The target is a dinitrogenase iron-molybdenum cofactor biosynthesis domain-containing protein from Gammaproteobacteria.

Target sequence: MELPDVERIGFGVIADKDEHAPVFSHSDRFWIVDLKRRKEVIWSEYRDNPYVQTCKEKYPNPSAIGDHPCDEELEIYRKIGEMLKDCKYVSGQNFGNYAADALEAAGTEAMMNFSHQPQEWVDSLIEARGYAGYRD

Starting minibinder sequence: SSEFYRRYKDFAMKIVEILDTYEVDEAVSKILKMIDEVREEDEELADRLVVFLVAELMKRAKQ

Every structure and outcome described here is a computed prediction of the interface, and none is a laboratory measurement.

## Round 1: V50R

The first swap is V50R, in helix 3 of the binder, where the valine rests against target Y131. The prediction puts the variant about level with the starting design, which remains the parent sequence, the best design so far.

R50 keeps the Y131 contact, reaches target Y134 and hydrogen-bonds to it and to the backbone of A128. Elsewhere, binder S1 and K59 lose contacts, so gains and losses may cancel.

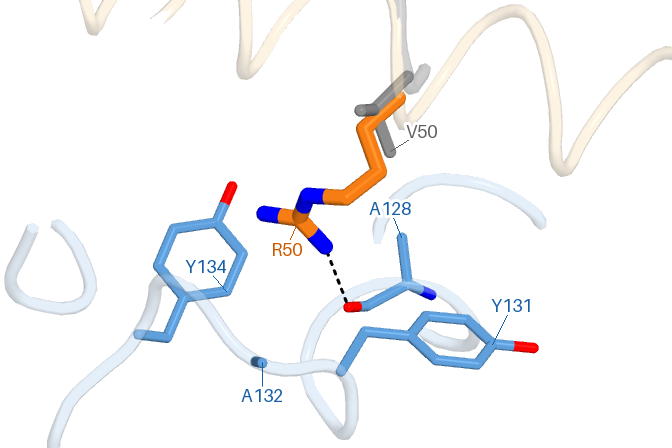
V50R beside target A128, Y131, A132 and Y134, with the old side chain in gray, the new one in orange and target residues in blue. Only one of the repeated predictions is pictured each time, with dashes for its possible hydrogen bonds; the discussion ignores those that don't recur across predictions.

## Round 2: E3G

E3G removes a side chain from the binder's N-terminal loop, where the glutamate only grazes target E104. This design comes out ahead in the prediction and becomes the parent sequence.

G3 also makes little contact with E104, and binder S1 and V16 lose theirs with the target, so the contacts do not explain the gain. Removing a negative charge near an acidic residue may help, as may glycine's backbone freedom.

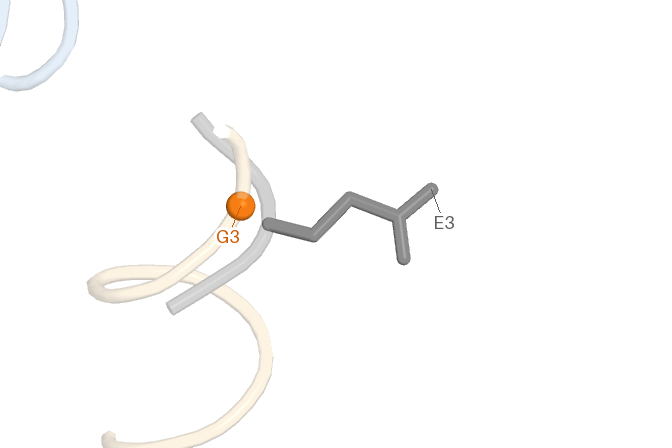
E3G, with no target residue close enough to be drawn.

## Round 3: M13P+E43D+D47S

In the parent, M13 of helix 1 touches target F114, while E43 and D47 of helix 3 lie against target M1. D47 also forms a salt bridge with target R38 and a hydrogen bond to Y134. With M13P+E43D+D47S, the design comes out behind and is set aside.

P13 and D43 keep their partners. S47 touches target M1 and A132, hydrogen-bonding to the latter's backbone, but loses R38 and Y134. That loss could matter, and so could proline's tendency to disrupt a helix; the round cannot separate them.

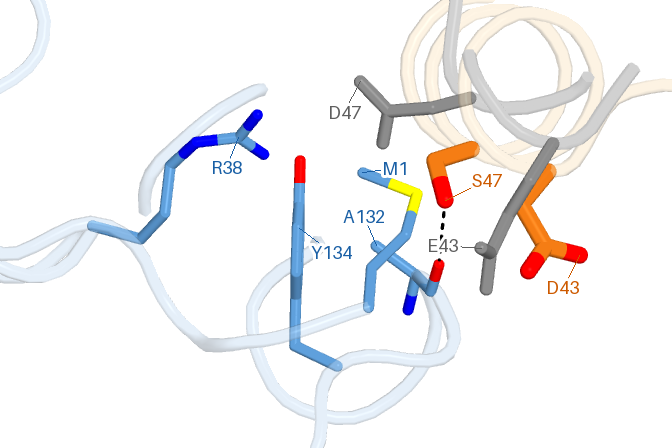
D47S and E43D near target M1, R38, A132 and Y134.

## Round 4: V51I+A55R

V51I+A55R enlarges two residues a turn apart in helix 3. V51 nestles against target W121 and L125, and A55 brushes target S115, W121 and S124. The pair falls far behind in the prediction, and the parent stands.

The binder can no longer be placed reliably, so there are no new contacts to read. Crowding near target W121 is a plausible cause, but either swap could be responsible.

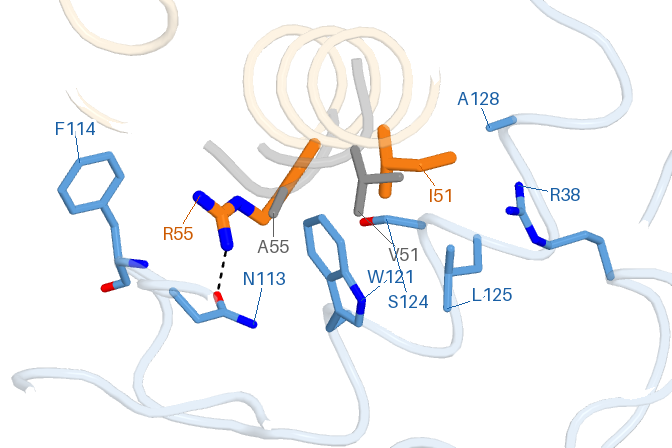
V51I+A55R, with target residues including W121, S124 and L125.

## Round 5: Y8F

Y8F removes only a hydroxyl group from helix 1. The tyrosine lies across target M111 and M112 and hydrogen-bonds to the M112 backbone. The variant comes out behind and is dropped.

F8 still touches both methionines but cannot make the hydrogen bond, and binder D47 also loses its salt bridge to target R38. Since the ring's packing survives, the hydroxyl probably matters, perhaps by fixing helix 1 in position.

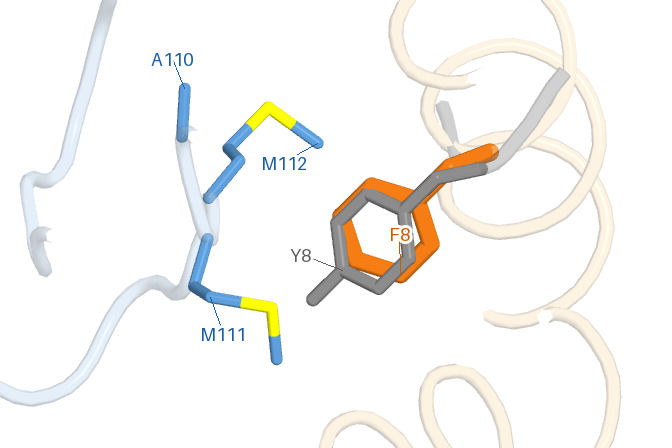
Y8F beside target A110, M111 and M112.

## Round 6: F52D

F52D puts an acid in helix 3 where a phenyl ring meets target M112, N113 and F114. The prediction places it far behind the parent, which is kept.

D52 only skims target H116 and W121, and the whole binder shifts. New contacts form around target M112 and F114, but binder F4 leaves target E109, and Y5 leaves target F95 and A100. A short, charged side chain probably pays for shedding water here while replacing little of the ring's packing.

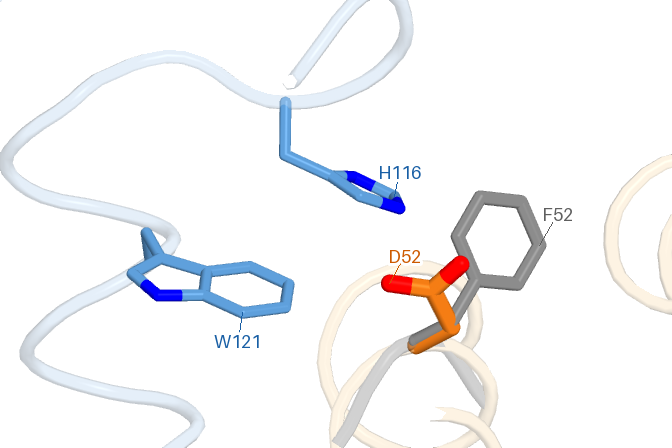
F52D near target H116 and W121, with the old binder laid onto the new pose.

## Round 7: K9V+F52Q

K9V+F52Q changes the helix 1 lysine that touches target M112, along with the ring that covers target M112 through F114. The result is roughly a tie, so the parent is unchanged.

V9 keeps the M112 contact and Q52 settles against target W121. Binder E44 gains a salt bridge to target K88, while binder R6 loses its own to target D101. Glutamine, neutral and longer than aspartate, may fit this site more easily, although K9V could be compensating.

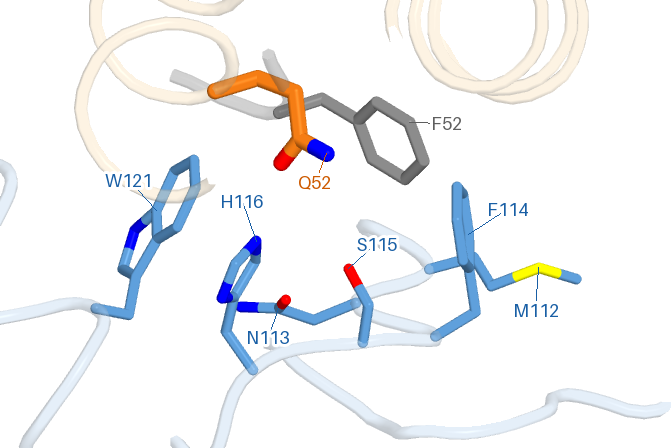
F52Q among target M112, N113, F114, S115, H116 and W121.

## Round 8: D47L+F52N+A55W

D47L+F52N+A55W alters three sites along helix 3. D47 engages target M1, R38 and Y134, F52 covers target M112 through F114, and A55 sits at the edge of contact with target S115, W121 and S124. This combination comes out far behind and is discarded.

No dependable binding arrangement is predicted. Leucine cannot make the aspartate's polar bonds, asparagine offers less surface than phenylalanine, and tryptophan may not fit where alanine does. Any of these could contribute.

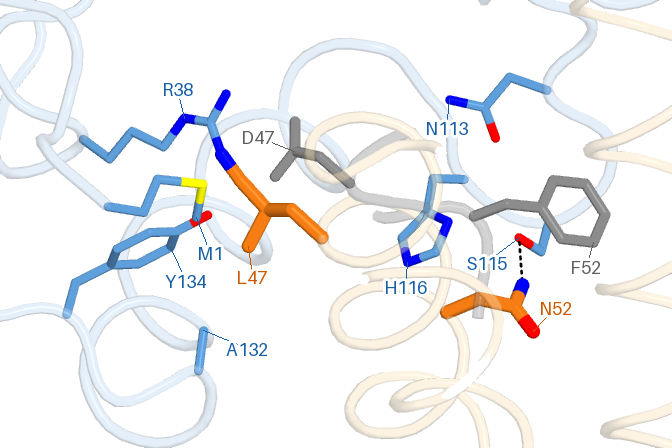
D47L and F52N, with target residues including M1, R38, N113 and Y134.

## Round 9: V54S

V54S places a small polar residue in helix 3, where valine fits among target S124, E127, A128 and Y131. In the prediction it comes out behind, and valine stays.

S54 gains a hydrogen bond to the backbone of target S124 but no longer touches E127. Elsewhere, binder R39 approaches the similarly charged target R135. The new bond apparently does not repay the lost nonpolar packing.

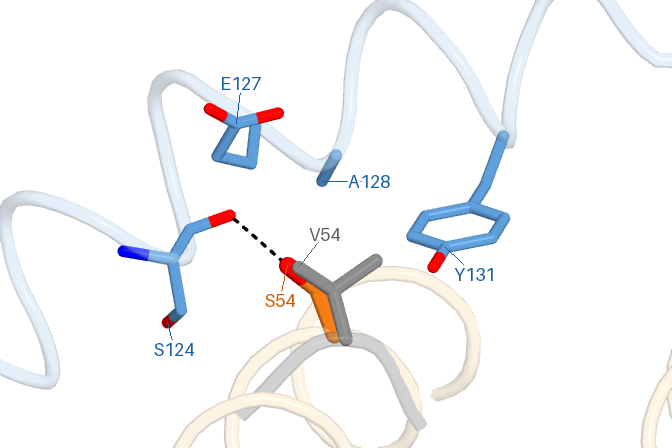
V54S among target S124, E127, A128 and Y131.

## Round 10: A55M+M58K

A55M+M58K again changes helix 3. A55 has only glancing contact with target S115, W121 and S124, while M58 rests on target D123 and S124. The variant lands far behind, leaving the parent in place.

M55 presses against target N113, S115 and W121, and K58 forms a salt bridge with target E127. However, binder F52 loses target N113 and binder K59 loses target F114. Every design that enlarges A55 has fallen far behind, which suggests limited room, although each also carries other swaps.

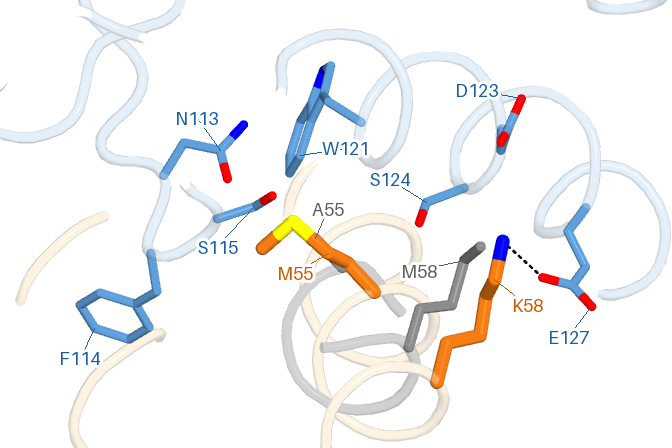
A55M+M58K, with target residues including N113, S115, W121, D123 and E127.

## Round 11: F52M

F52M exchanges the ring lying on target M112, N113 and F114 for a flexible nonpolar chain. The two designs come out about even, and the parent keeps F52.

M52 retains target N113 and F114 and trades M112 for W121. An aromatic ring therefore seems unnecessary here, provided the replacement is uncharged and long enough to pack.

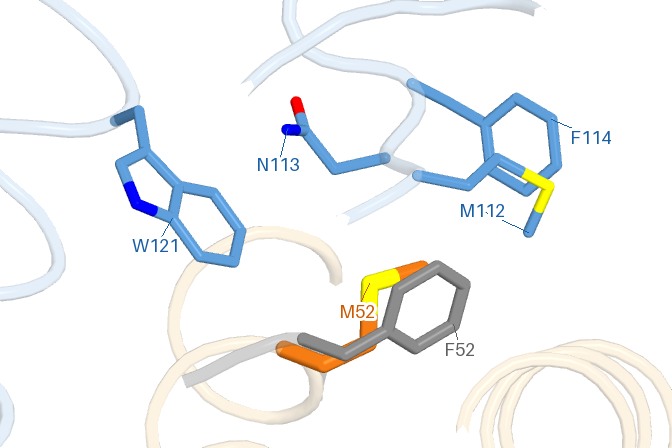
F52M beside target M112, N113, F114 and W121.

## Round 12: Y5S+M58R+K59R

Y5S+M58R+K59R involves both contacting helices. Y5 touches target F95, A100 and A110, hydrogen-bonding to the F95 backbone and, through its own backbone, to E104. M58 lies on target D123 and S124, and K59 on target F114. Together the swaps come out ahead, and all enter the parent sequence.

S5 gives up F95 and A100 but makes side-chain hydrogen bonds to target E104 and the A110 backbone. R58 forms salt bridges with target D123 and E127, and R59 stays on F114. Serine may let helix 1 settle closer, while arginine complements an acidic patch, but this round cannot assign the credit.

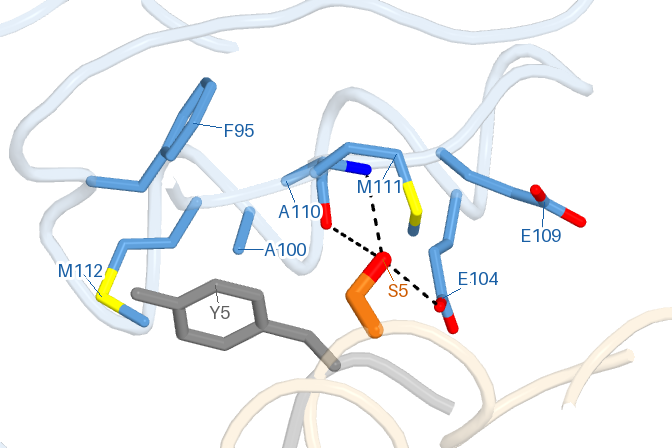
Y5S, with target residues including F95, A100, E104 and A110.

## Round 13: F4L+E44Q+E56Q

F4L+E44Q+E56Q replaces a ring in helix 1 and neutralizes two acids in helix 3. F4 lies against target E109 and M111, with a backbone hydrogen bond to E104. E44 scarcely reaches target M1 and K88, and E56 just brushes target F114. The prediction leaves this design far behind, and it is not kept.

L4 retains E109 but loses M111, and both glutamines remain peripheral. Binder G3 and S5 lose hydrogen bonds to target E104, though binder S2 gains one. The ring may help seat the start of helix 1, but the charge changes could also matter.

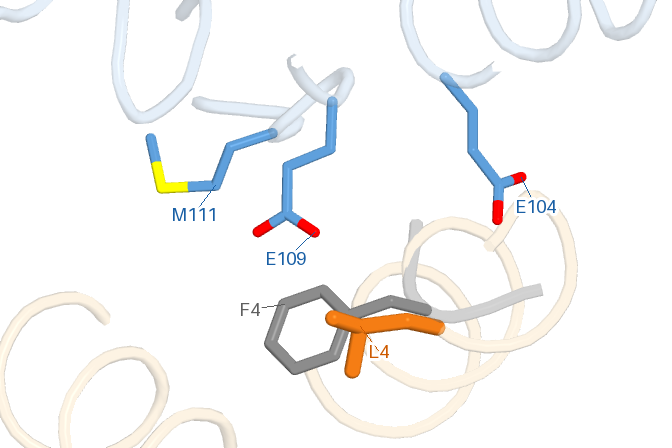
F4L beside target E104, E109 and M111.

## Round 14: M13L+R48M

M13L+R48M changes a helix 1 methionine touching target M112 and a helix 3 arginine lying on target Y89 and M111. R48 also forms a salt bridge with target E109, close to the positive target K88. This pair comes out ahead and becomes the parent sequence.

L13 keeps the M112 contact, while M48 holds Y89 and M111 and adds target W121. Binder E44 now hydrogen-bonds to target Y89, and binder S5 switches from target E104 to E109. Nonpolar packing and relief of repulsion may outweigh the lost salt bridge, though neither swap is tested alone.

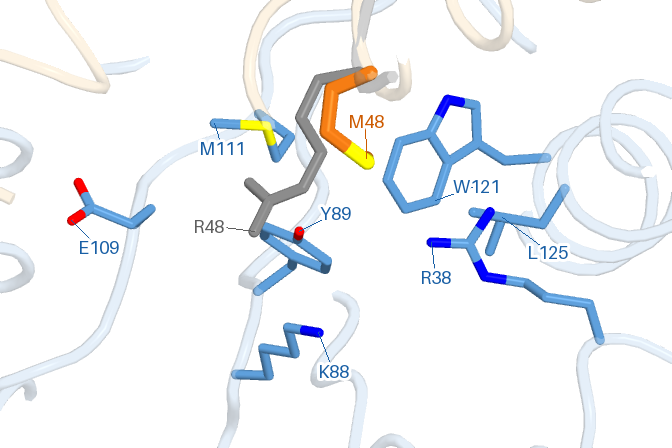
R48M, with target residues including K88, Y89, E109, M111 and W121.

## Round 15: V50F

V50F introduces a ring into helix 3 where valine now touches target A128 and Y131. It finishes about level in the prediction, so V50 is retained.

F50 meets the same residues, while neighboring binder V51 loses target A128. As with arginine here, extra bulk seems to be accommodated without benefit.

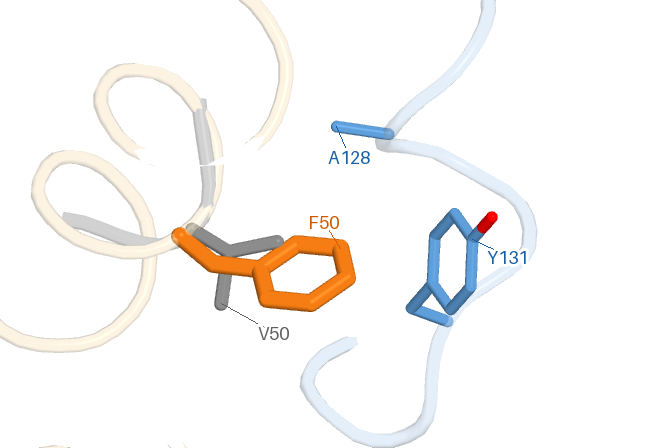
V50F beside target A128 and Y131.

## Round 16: R58M

R58M restores the original helix 3 methionine in place of the arginine paired with target D123 and E127. The prediction shows little difference, and the parent keeps R58.

M58 loses the salt bridges and rests on target S124. They thus appear dispensable in this background, which hints that the gain in round 12 owes more to Y5S, K59R or both.

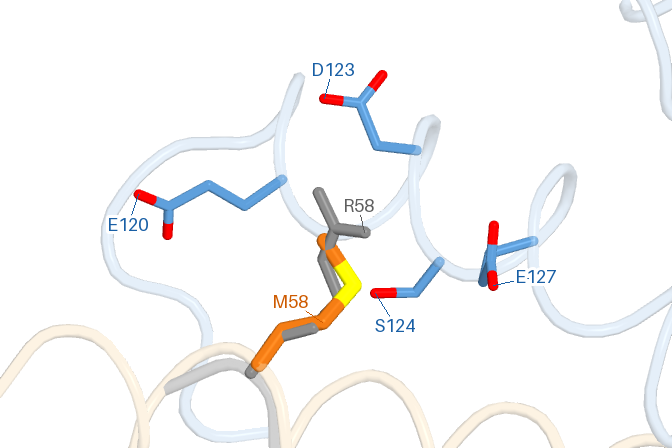
R58M near target E120, D123, S124 and E127.

## What this target wants

The best design overall is the one from round 14, carrying E3G+Y5S+M13L+R48M+M58R+K59R. It comes out far ahead of the starting design, and its interface is predicted with confidence.

Final sequence: SSGFSRRYKDFALKIVEILDTYEVDEAVSKILKMIDEVREEDEELADMLVVFLVAELRRRAKQ

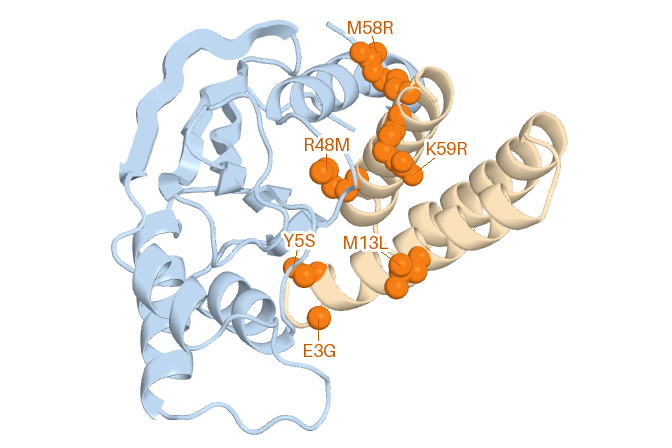
The whole final complex, with the target in pale blue, the binder in pale orange and side chains that differ from the start as orange spheres.

The predictions favor a largely nonpolar face on binder helix 3. M48 lies on target Y89, M111 and W121, V51 against target W121 and L125, and V54 against target A128 and Y131. Binder position 52 suits a sizable uncharged residue: phenylalanine and methionine fare alike, as does glutamine alongside K9V. Position 55 is probably best kept small, whereas position 50 accepts arginine or phenylalanine without gain.

On helix 1, the predictions favor tyrosine at position 8, with its hydroxyl reaching the backbone of target M112, and glycine over glutamate at position 3 in the preceding loop. Support for binder F4, S5, L13, M48 and R59 comes from combined swaps and is less certain. The same holds for D47, which pairs with target R38 and Y134. Toward the binder's C terminus, R58 and K62 meet the acidic target residues E120, D123 and E127, although methionine serves about as well at 58.

The predictions argue against aspartate at binder position 52, serine at 54 and removing the Y8 hydroxyl, and more tentatively against bulk at 55 and proline at 13. An added hydrogen bond or salt bridge does not reliably improve predicted binding, so each is best weighed against the packing it replaces.